Client: The target is a bacterial catechol 2,3-dioxygenase-like lactoylglutathione lyase family enzyme.

Its sequence is: MTGRPLRGINHVGVTVPDIEAATTFLIEGLGARVIYESFSPDQPPQGNPDLDRELNLAPGTQLVATRMIQVGTGPDIELFQLKADDQRPAARPSDFGLQHLAFYADDMDEAIRRFETAGGTMLSRPKPFLFPMEQGEGNLFCYGQTPWRMMIELITVGSPMAYEHETPLRRWHAHS

The starting minibinder is: MSKETIEEVKEQLKELVVKFGKLTGDPNYAKNMTKAEMKFAIYLVKRKNSDNPEIKNMSKEDFDELLEFLEELKK

Folding the sequences together gives this model.
Amino acid sequence: MTGRPLRGINHVGVTVPDIEAATTFLIEGLGARVIYESFSPDQPPQGNPDLDRELNLAPGTQLVATRMIQVGTGPDIELFQLKADDQRPAARPSDFGLQHLAFYADDMDEAIRRFETAGGTMLSRPKPFLFPMEQGEGNLFCYGQTPWRMMIELITVGSPMAYEHETPLRRWHAHS
Amino acid sequence: MSKETIEEVKEQLKELVVKFGKLTGDPNYAKNMTKAEMKFAIYLVKRKNSDNPEIKNMSKEDFDELLEFLEELKK
């Protein structure tokens, strides 16, 4: 059957307080490229009451800017700067919803250096994965936060993970 | 913007292109810039020079001139 329901994650949407600062961080910290810009920040913000309802946005939300960001070979990141009443800070990982995004690092120390130099905050040093199914020599993780406190995990996978003995399914692998 | 100010902005844009080439790991970044990346570079220069009214309030004509300047770097 060639009609599988979905071919995978296409992109992830991220609302940020300042799209220029966020874009700068993604380029400097994660080596991002900007694919295109769907709504320019040099235009007046625009509202659409139908989209507020259809997208579950706060009533009266204004679109300030949106950009499509590419990091490596993974799915894209769609950045939004929105203006709305009562915008809350980034959710904590213990809140329901998207908890973090993870990125492959070939050189963990350099990835951390870039992350911090760009204004991110590392929450821990790299250490072996906590769960046995993910363990293997050189398999490391650490978490950090972007300047707007979105959770980022950096991982390096130096060897096969133990789960590979349990299933023919394989996690996505970053290609060089 | 005055002619002198536009040339200063062009110099800052060239510096950003070199910086982004290093940060993205693309030695041909200037040739490979997307239009969105060119616009982003101009937005960054505007923000960095927000105390200069000529730059902060640049006209569409000046913005388009800077965009064309960046297009010429692709050649």

Consultant: Every structure and outcome we discuss is a computed prediction, not an experimental measurement.

Client: What does Glu37Ala do to the starting binder?

Consultant: It is predicted to be very harmful. Glu37, on the binder's second helix, forms a salt bridge with target Arg33, hydrogen-bonds to the backbone of target Val34 and rests against both. Alanine can make neither polar interaction, which probably explains why the variant has no reliable placement on the target. The starting design remains the template, the best design so far, on which each step builds.

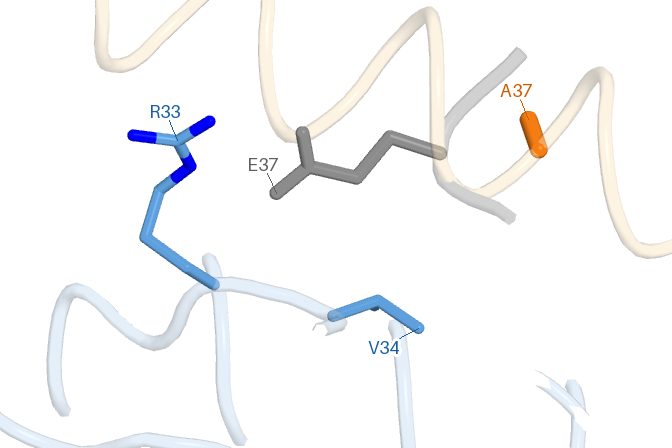
Glu37Ala overlaid on the template's pose, with the old side chain gray, the new one orange, and target Arg33 and Val34 blue. Throughout, dashed lines are the polar contacts of just the one model drawn; a bond that most other predictions lack is treated as absent in the text.

Client: What about Met33Gln with Lys39Glu?

Consultant: Predicted binding is greatly reduced. In the template, binder Met33 only grazes target Arg33, and binder Lys39 only grazes the target's own Glu37. A glutamate at 39 might repel that acid, but the variant's binding mode is uncertain and the two effects cannot be separated. Neither substitution is kept.

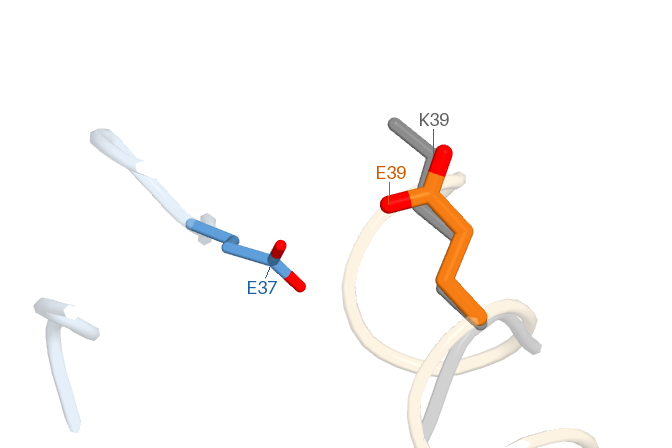
Lys39Glu overlaid on the template's pose, near target Glu37.

Client: And Met33Gly together with Glu37Asp?

Consultant: That variant is expected to be a far weaker binder, and it is set aside. No dependable complex emerges. Aspartate keeps the charge but is one carbon shorter, perhaps too short to reach both target Arg33 and the Val34 backbone. Glycine could also loosen the binder's loop.

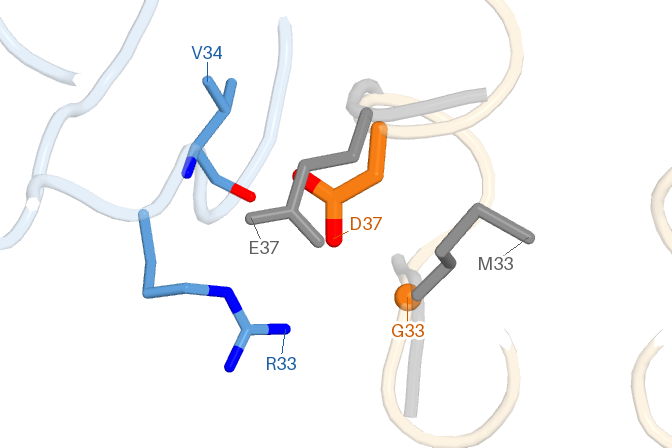
Glu37Asp and Met33Gly overlaid on the template's pose, with target Arg33 and Val34.

Client: How does Tyr43Arg fare?

Consultant: It is expected to enhance affinity. On the second helix, the tyrosine lies against target Glu20, Glu37, Pro41 and Asp42, and hydrogen-bonds to target Glu37 and Ser40. Arginine retains the Ser40 bond and most of the packing, and forms salt bridges with target Glu37 and Asp42. Matching this acidic patch apparently outweighs having the target's positive Arg67 nearby. Arg43 joins the template.

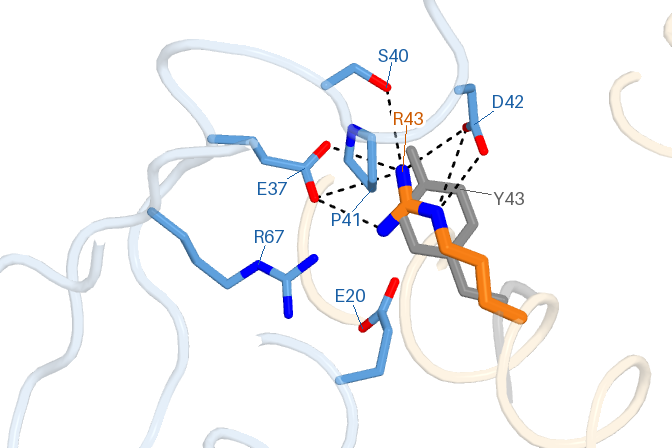
Tyr43Arg among target Glu20, Glu37, Ser40, Pro41, Asp42 and Arg67.

Client: What happens with Phe40Asp?

Consultant: It is predicted to destabilize the complex severely. Binder Phe40 covers Glu20, Thr23, Thr24 and Ile27 on a target helix. Aspartate trades that packing for a salt bridge with target Arg67. Elsewhere, binder Leu23 meets target Arg114 and binder Lys39 pairs with target Glu37, but these gains seem unable to replace the ring. Phenylalanine stays.

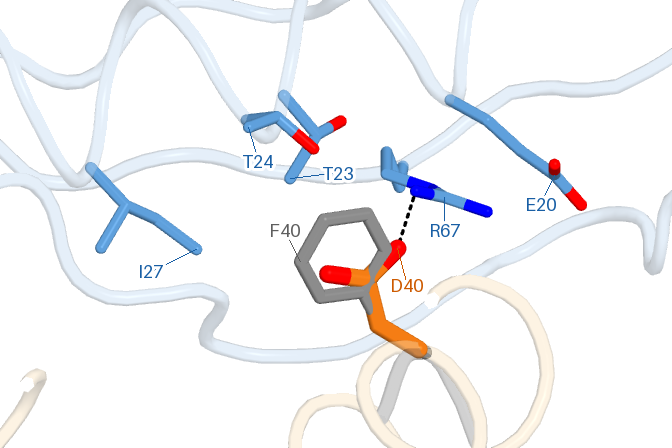
Phe40Asp with target Glu20, Thr23, Thr24, Ile27 and Arg67.

Client: And Arg47Lys?

Consultant: Predicted binding is essentially unchanged. Binder Arg47 forms a salt bridge with target Asp18 and leans on target Glu20, whereas lysine just brushes Asp18. That suggests the bridge contributes little. The template keeps arginine.

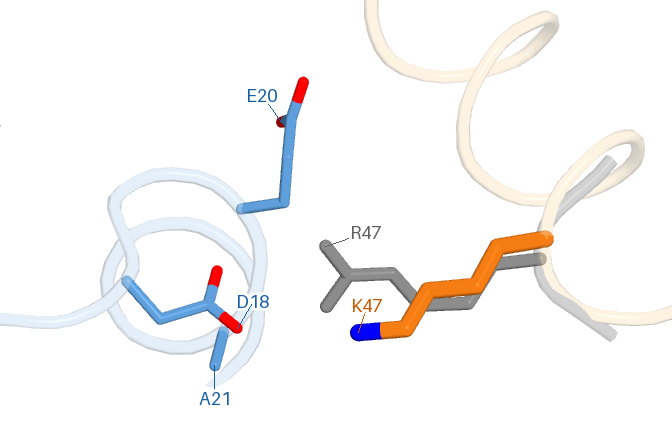
Arg47Lys near target Asp18, Glu20 and Ala21.

Client: What does Thr34Tyr do?

Consultant: It is expected to reduce affinity sharply. Binder Thr34, in the loop before the second helix, hydrogen-bonds to the backbone of target Val34. With tyrosine, the binder has no convincing docked position. The bulky ring probably cannot put its hydroxyl where threonine does, and the substitution is dropped.

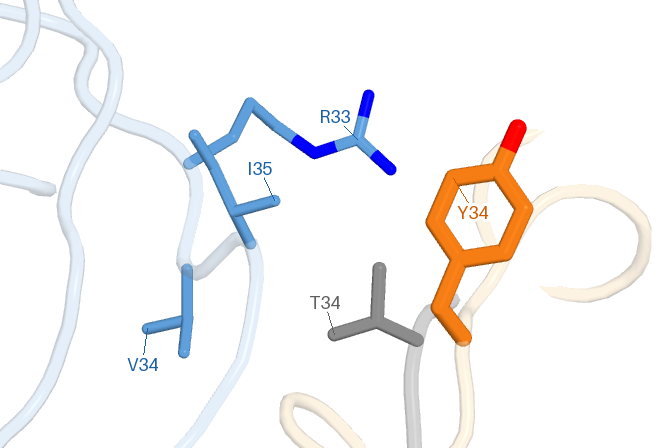
Thr34Tyr beside target Arg33, Val34 and Ile35.

Client: Suppose Met33Gln is paired with Glu37Asp?

Consultant: The pair is predicted to be very harmful and is not kept. How the variant sits on the target is unclear. Both substitutions have appeared with other partners, but neither alone. Shortening binder Glu37 is the likelier cause, since it grips target Arg33 and Val34 while binder Met33 makes little contact.

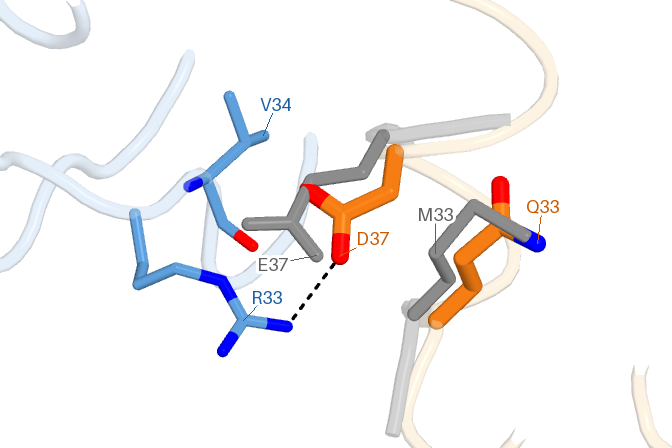
Glu37Asp and Met33Gln with target Arg33 and Val34.

Client: What about Lys19Asn plus Thr34Ile?

Consultant: This is expected to be a much weaker binder, so the template stands. Asparagine cannot reproduce the salt bridge from binder Lys19 to target Glu28. Isoleucine is branched like threonine but has no hydroxyl to offer the target's Val34 backbone. Either loss could matter, and there is no trustworthy arrangement to inspect.

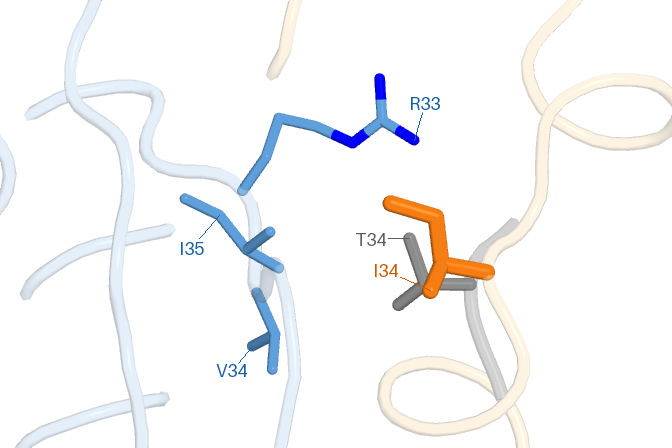
Thr34Ile beside target Arg33, Val34 and Ile35.

Client: How does Arg43Gln compare with the template?

Consultant: Predicted binding is greatly reduced. Glutamine only skims target Glu20 and Asp42, losing the salt bridges to target Glu37 and Asp42 and the hydrogen bond to Ser40. Polarity alone seems insufficient here: the site appears to reward reach, which tyrosine also has, and positive charge. Arg43 stays.

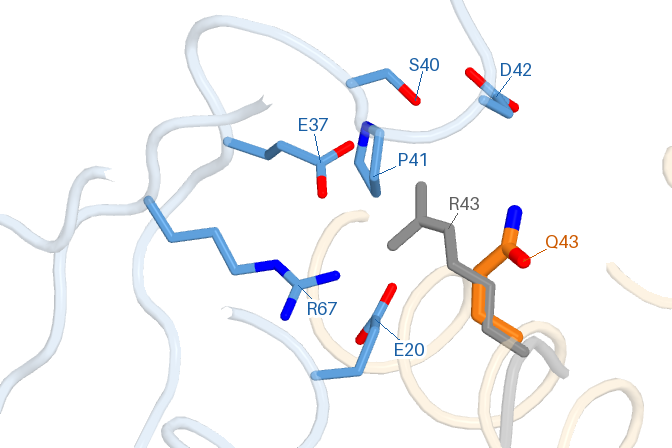
Arg43Gln among target Glu20, Glu37, Ser40, Pro41, Asp42 and Arg67.

Client: And Thr34Glu with Lys39Arg?

Consultant: Together they are predicted to destabilize the complex strongly, and both are discarded. The binder's position becomes uncertain. Arginine preserves the charge near target Glu37, while glutamate removes the hydroxyl beside the target's Val34 backbone. That points to position 34, in line with the tyrosine result, though this step does not isolate it.

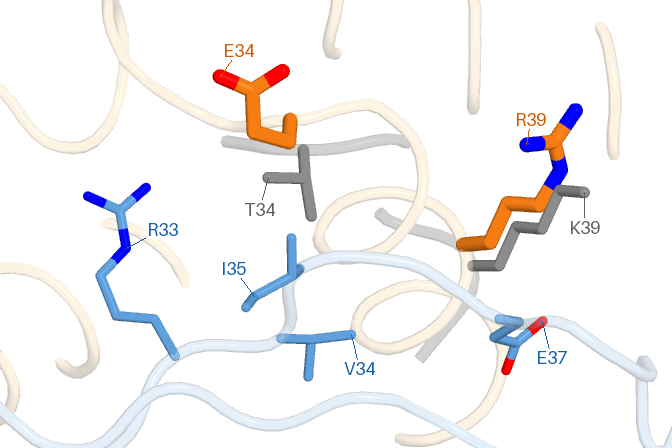
Thr34Glu and Lys39Arg with target Arg33, Val34, Ile35 and Glu37.

Client: What comes of Leu23Ser with Met38Gln?

Consultant: The combination is predicted to be helpful. On the binder's first helix, Leu23 lies against target Glu28; serine sits against target Ile27 instead and keeps the backbone hydrogen bond to target Arg114. Binder residue 38 has no lasting target contact before or after. A smaller residue at 23 may fit more comfortably, but neither substitution can be credited alone. Both enter the template.

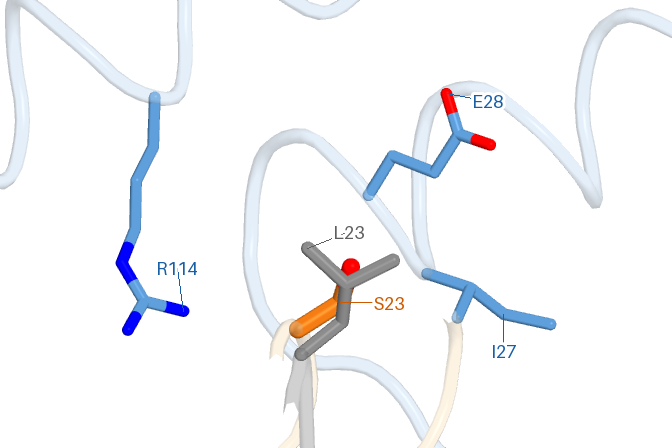
Leu23Ser with target Ile27, Glu28 and Arg114.

Client: What about Val18Ala?

Consultant: It is predicted to be harmless, with no real gain. Neither side chain at this first-helix position consistently reaches the target, and valine is retained.

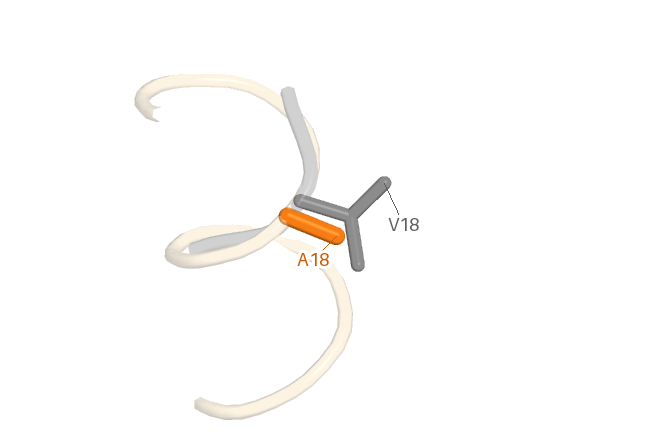
Val18Ala, with no target residue close enough to draw.

Client: And Phe40His?

Consultant: Predicted binding is improved. Histidine gives up contact with target Ile27 but still nestles against target Glu20, Thr23 and Thr24, and adds hydrogen bonds to Glu20 and Thr24. A polar ring plausibly suits this surface by combining packing, which aspartate loses, with hydrogen bonding, which phenylalanine lacks.

Other contacts shift too. Binder Phe20 meets target Glu28, binder Lys39 forms a salt bridge with target Glu37, and binder Arg43 gains one with target Glu20 while losing its packing against Asp42. His40 is carried forward.

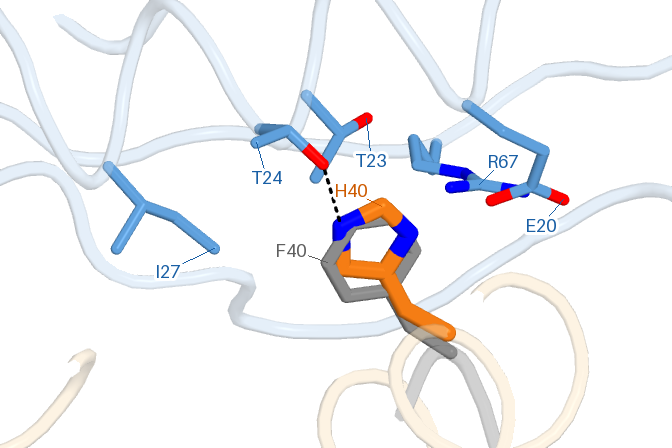
Phe40His with target Glu20, Thr23, Thr24, Ile27 and Arg67.

Client: What does Glu4Lys do?

Consultant: It leaves predicted binding about the same. This position, early in the binder's first helix, makes no persistent target contact with either charge. The template keeps glutamate.

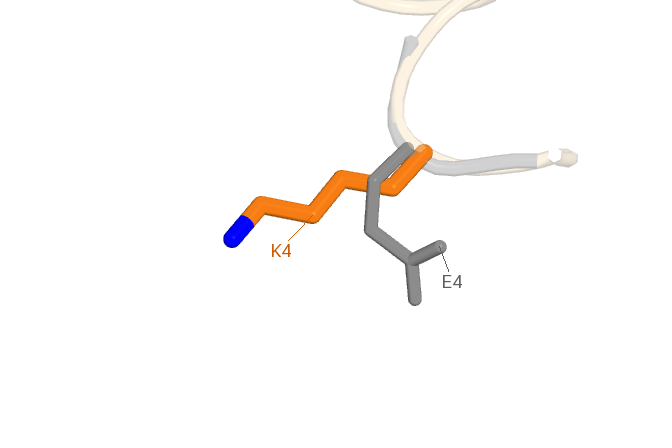
Glu4Lys, with no target residue near enough to show.

Client: How about Lys19Tyr?

Consultant: This step is predicted to be harmless. Tyrosine replaces the salt bridge to target Glu28 with a hydrogen bond and packing against the same residue, while binder Phe20 loses its Glu28 contact. The exchange appears roughly even, and lysine stays.

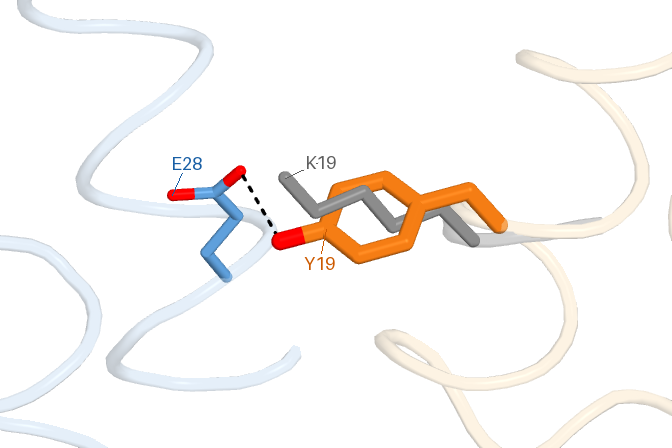
Lys19Tyr beside target Glu28.

Client: And Ser23Asn combined with Glu37Gly?

Consultant: They are expected to reduce affinity greatly, and neither is adopted. Asparagine keeps the backbone bond to target Arg114 but shifts from target Ile27 to Glu28. Glycine loses the salt bridge to target Arg33 and the bond to the Val34 backbone.

Around them, binder Thr24 moves from target Arg33 to Gly31, and binder Leu44 meets target Thr24. Binder Ala36 leaves target Val34, and binder Lys39 loses its bridge to target Glu37. Given Glu37Ala, removing the glutamate is probably the main cause.

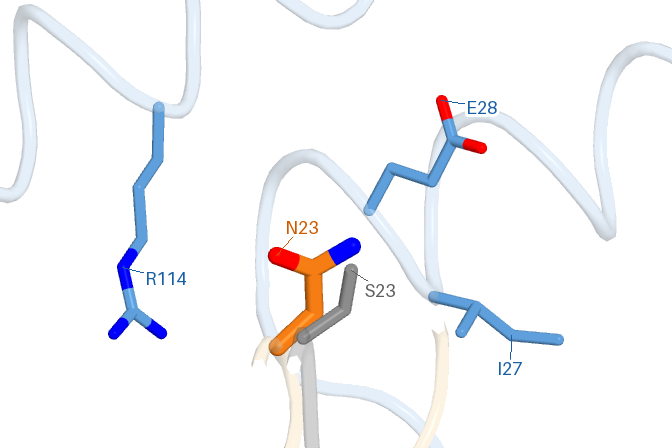
Ser23Asn with target Ile27, Glu28 and Arg114.

Client: What happens with Glu37Trp?

Consultant: It is predicted to be very harmful and is rejected. The variant finds no well-defined place on the target. Tryptophan is bulky and has no carboxylate, so it presumably cannot reproduce glutamate's hold on target Arg33 and the Val34 backbone.

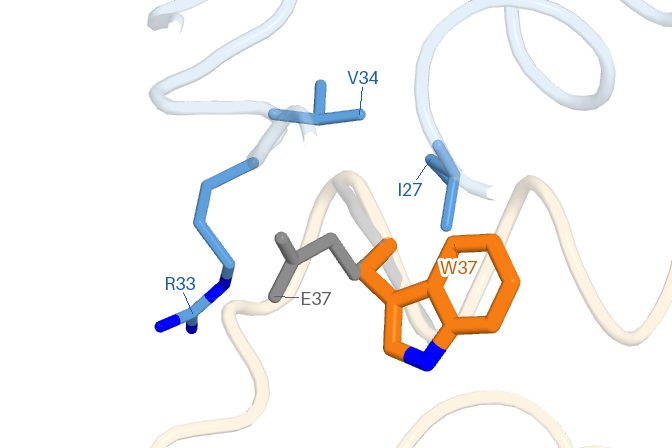
Glu37Trp overlaid on the template's pose, with target Ile27, Arg33 and Val34.

Client: Which design is best overall?

Consultant: The one carrying Leu23Ser, Met38Gln, Phe40His and Tyr43Arg. It is expected to be a far stronger binder than the starting design, and its interface is modelled with confidence.

Its sequence is: MSKETIEEVKEQLKELVVKFGKSTGDPNYAKNMTKAEQKHAIRLVKRKNSDNPEIKNMSKEDFDELLEFLEELKK

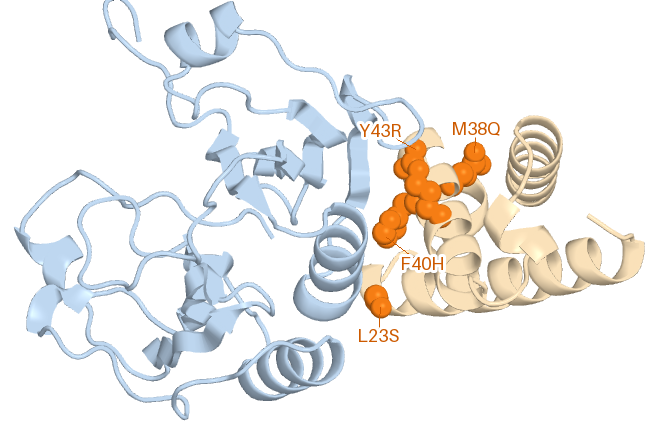
The final complex, with the target pale blue, the binder pale orange and the side chains that differ from the start as orange spheres.

Client: So what does this target want from a binder?

Consultant: The predictions favor keeping binder Thr34 and Glu37, which hydrogen-bond to the target's strand backbone at Val34, with the glutamate also pairing with target Arg33. Every variant altering either fares far worse, although several carry a second substitution. Binder Thr24, Asp26, Tyr29 and Asn32 also surround that arginine, but their importance is untested.

On the second helix, the predictions favor a hydrogen-bonding ring, histidine, at 40 against target Glu20 and Thr24. At 43 they favor a long, positive arginine among target Glu20, Glu37 and Asp42. Serine at 23 and glutamine at 38 are supported only as a pair, while binder positions 4, 18, 19 and 47 each tolerate the one substitution tried alone.

They argue against aspartate at 40, glutamine at 43, and giving up the threonine at 34 or the glutamate at 37.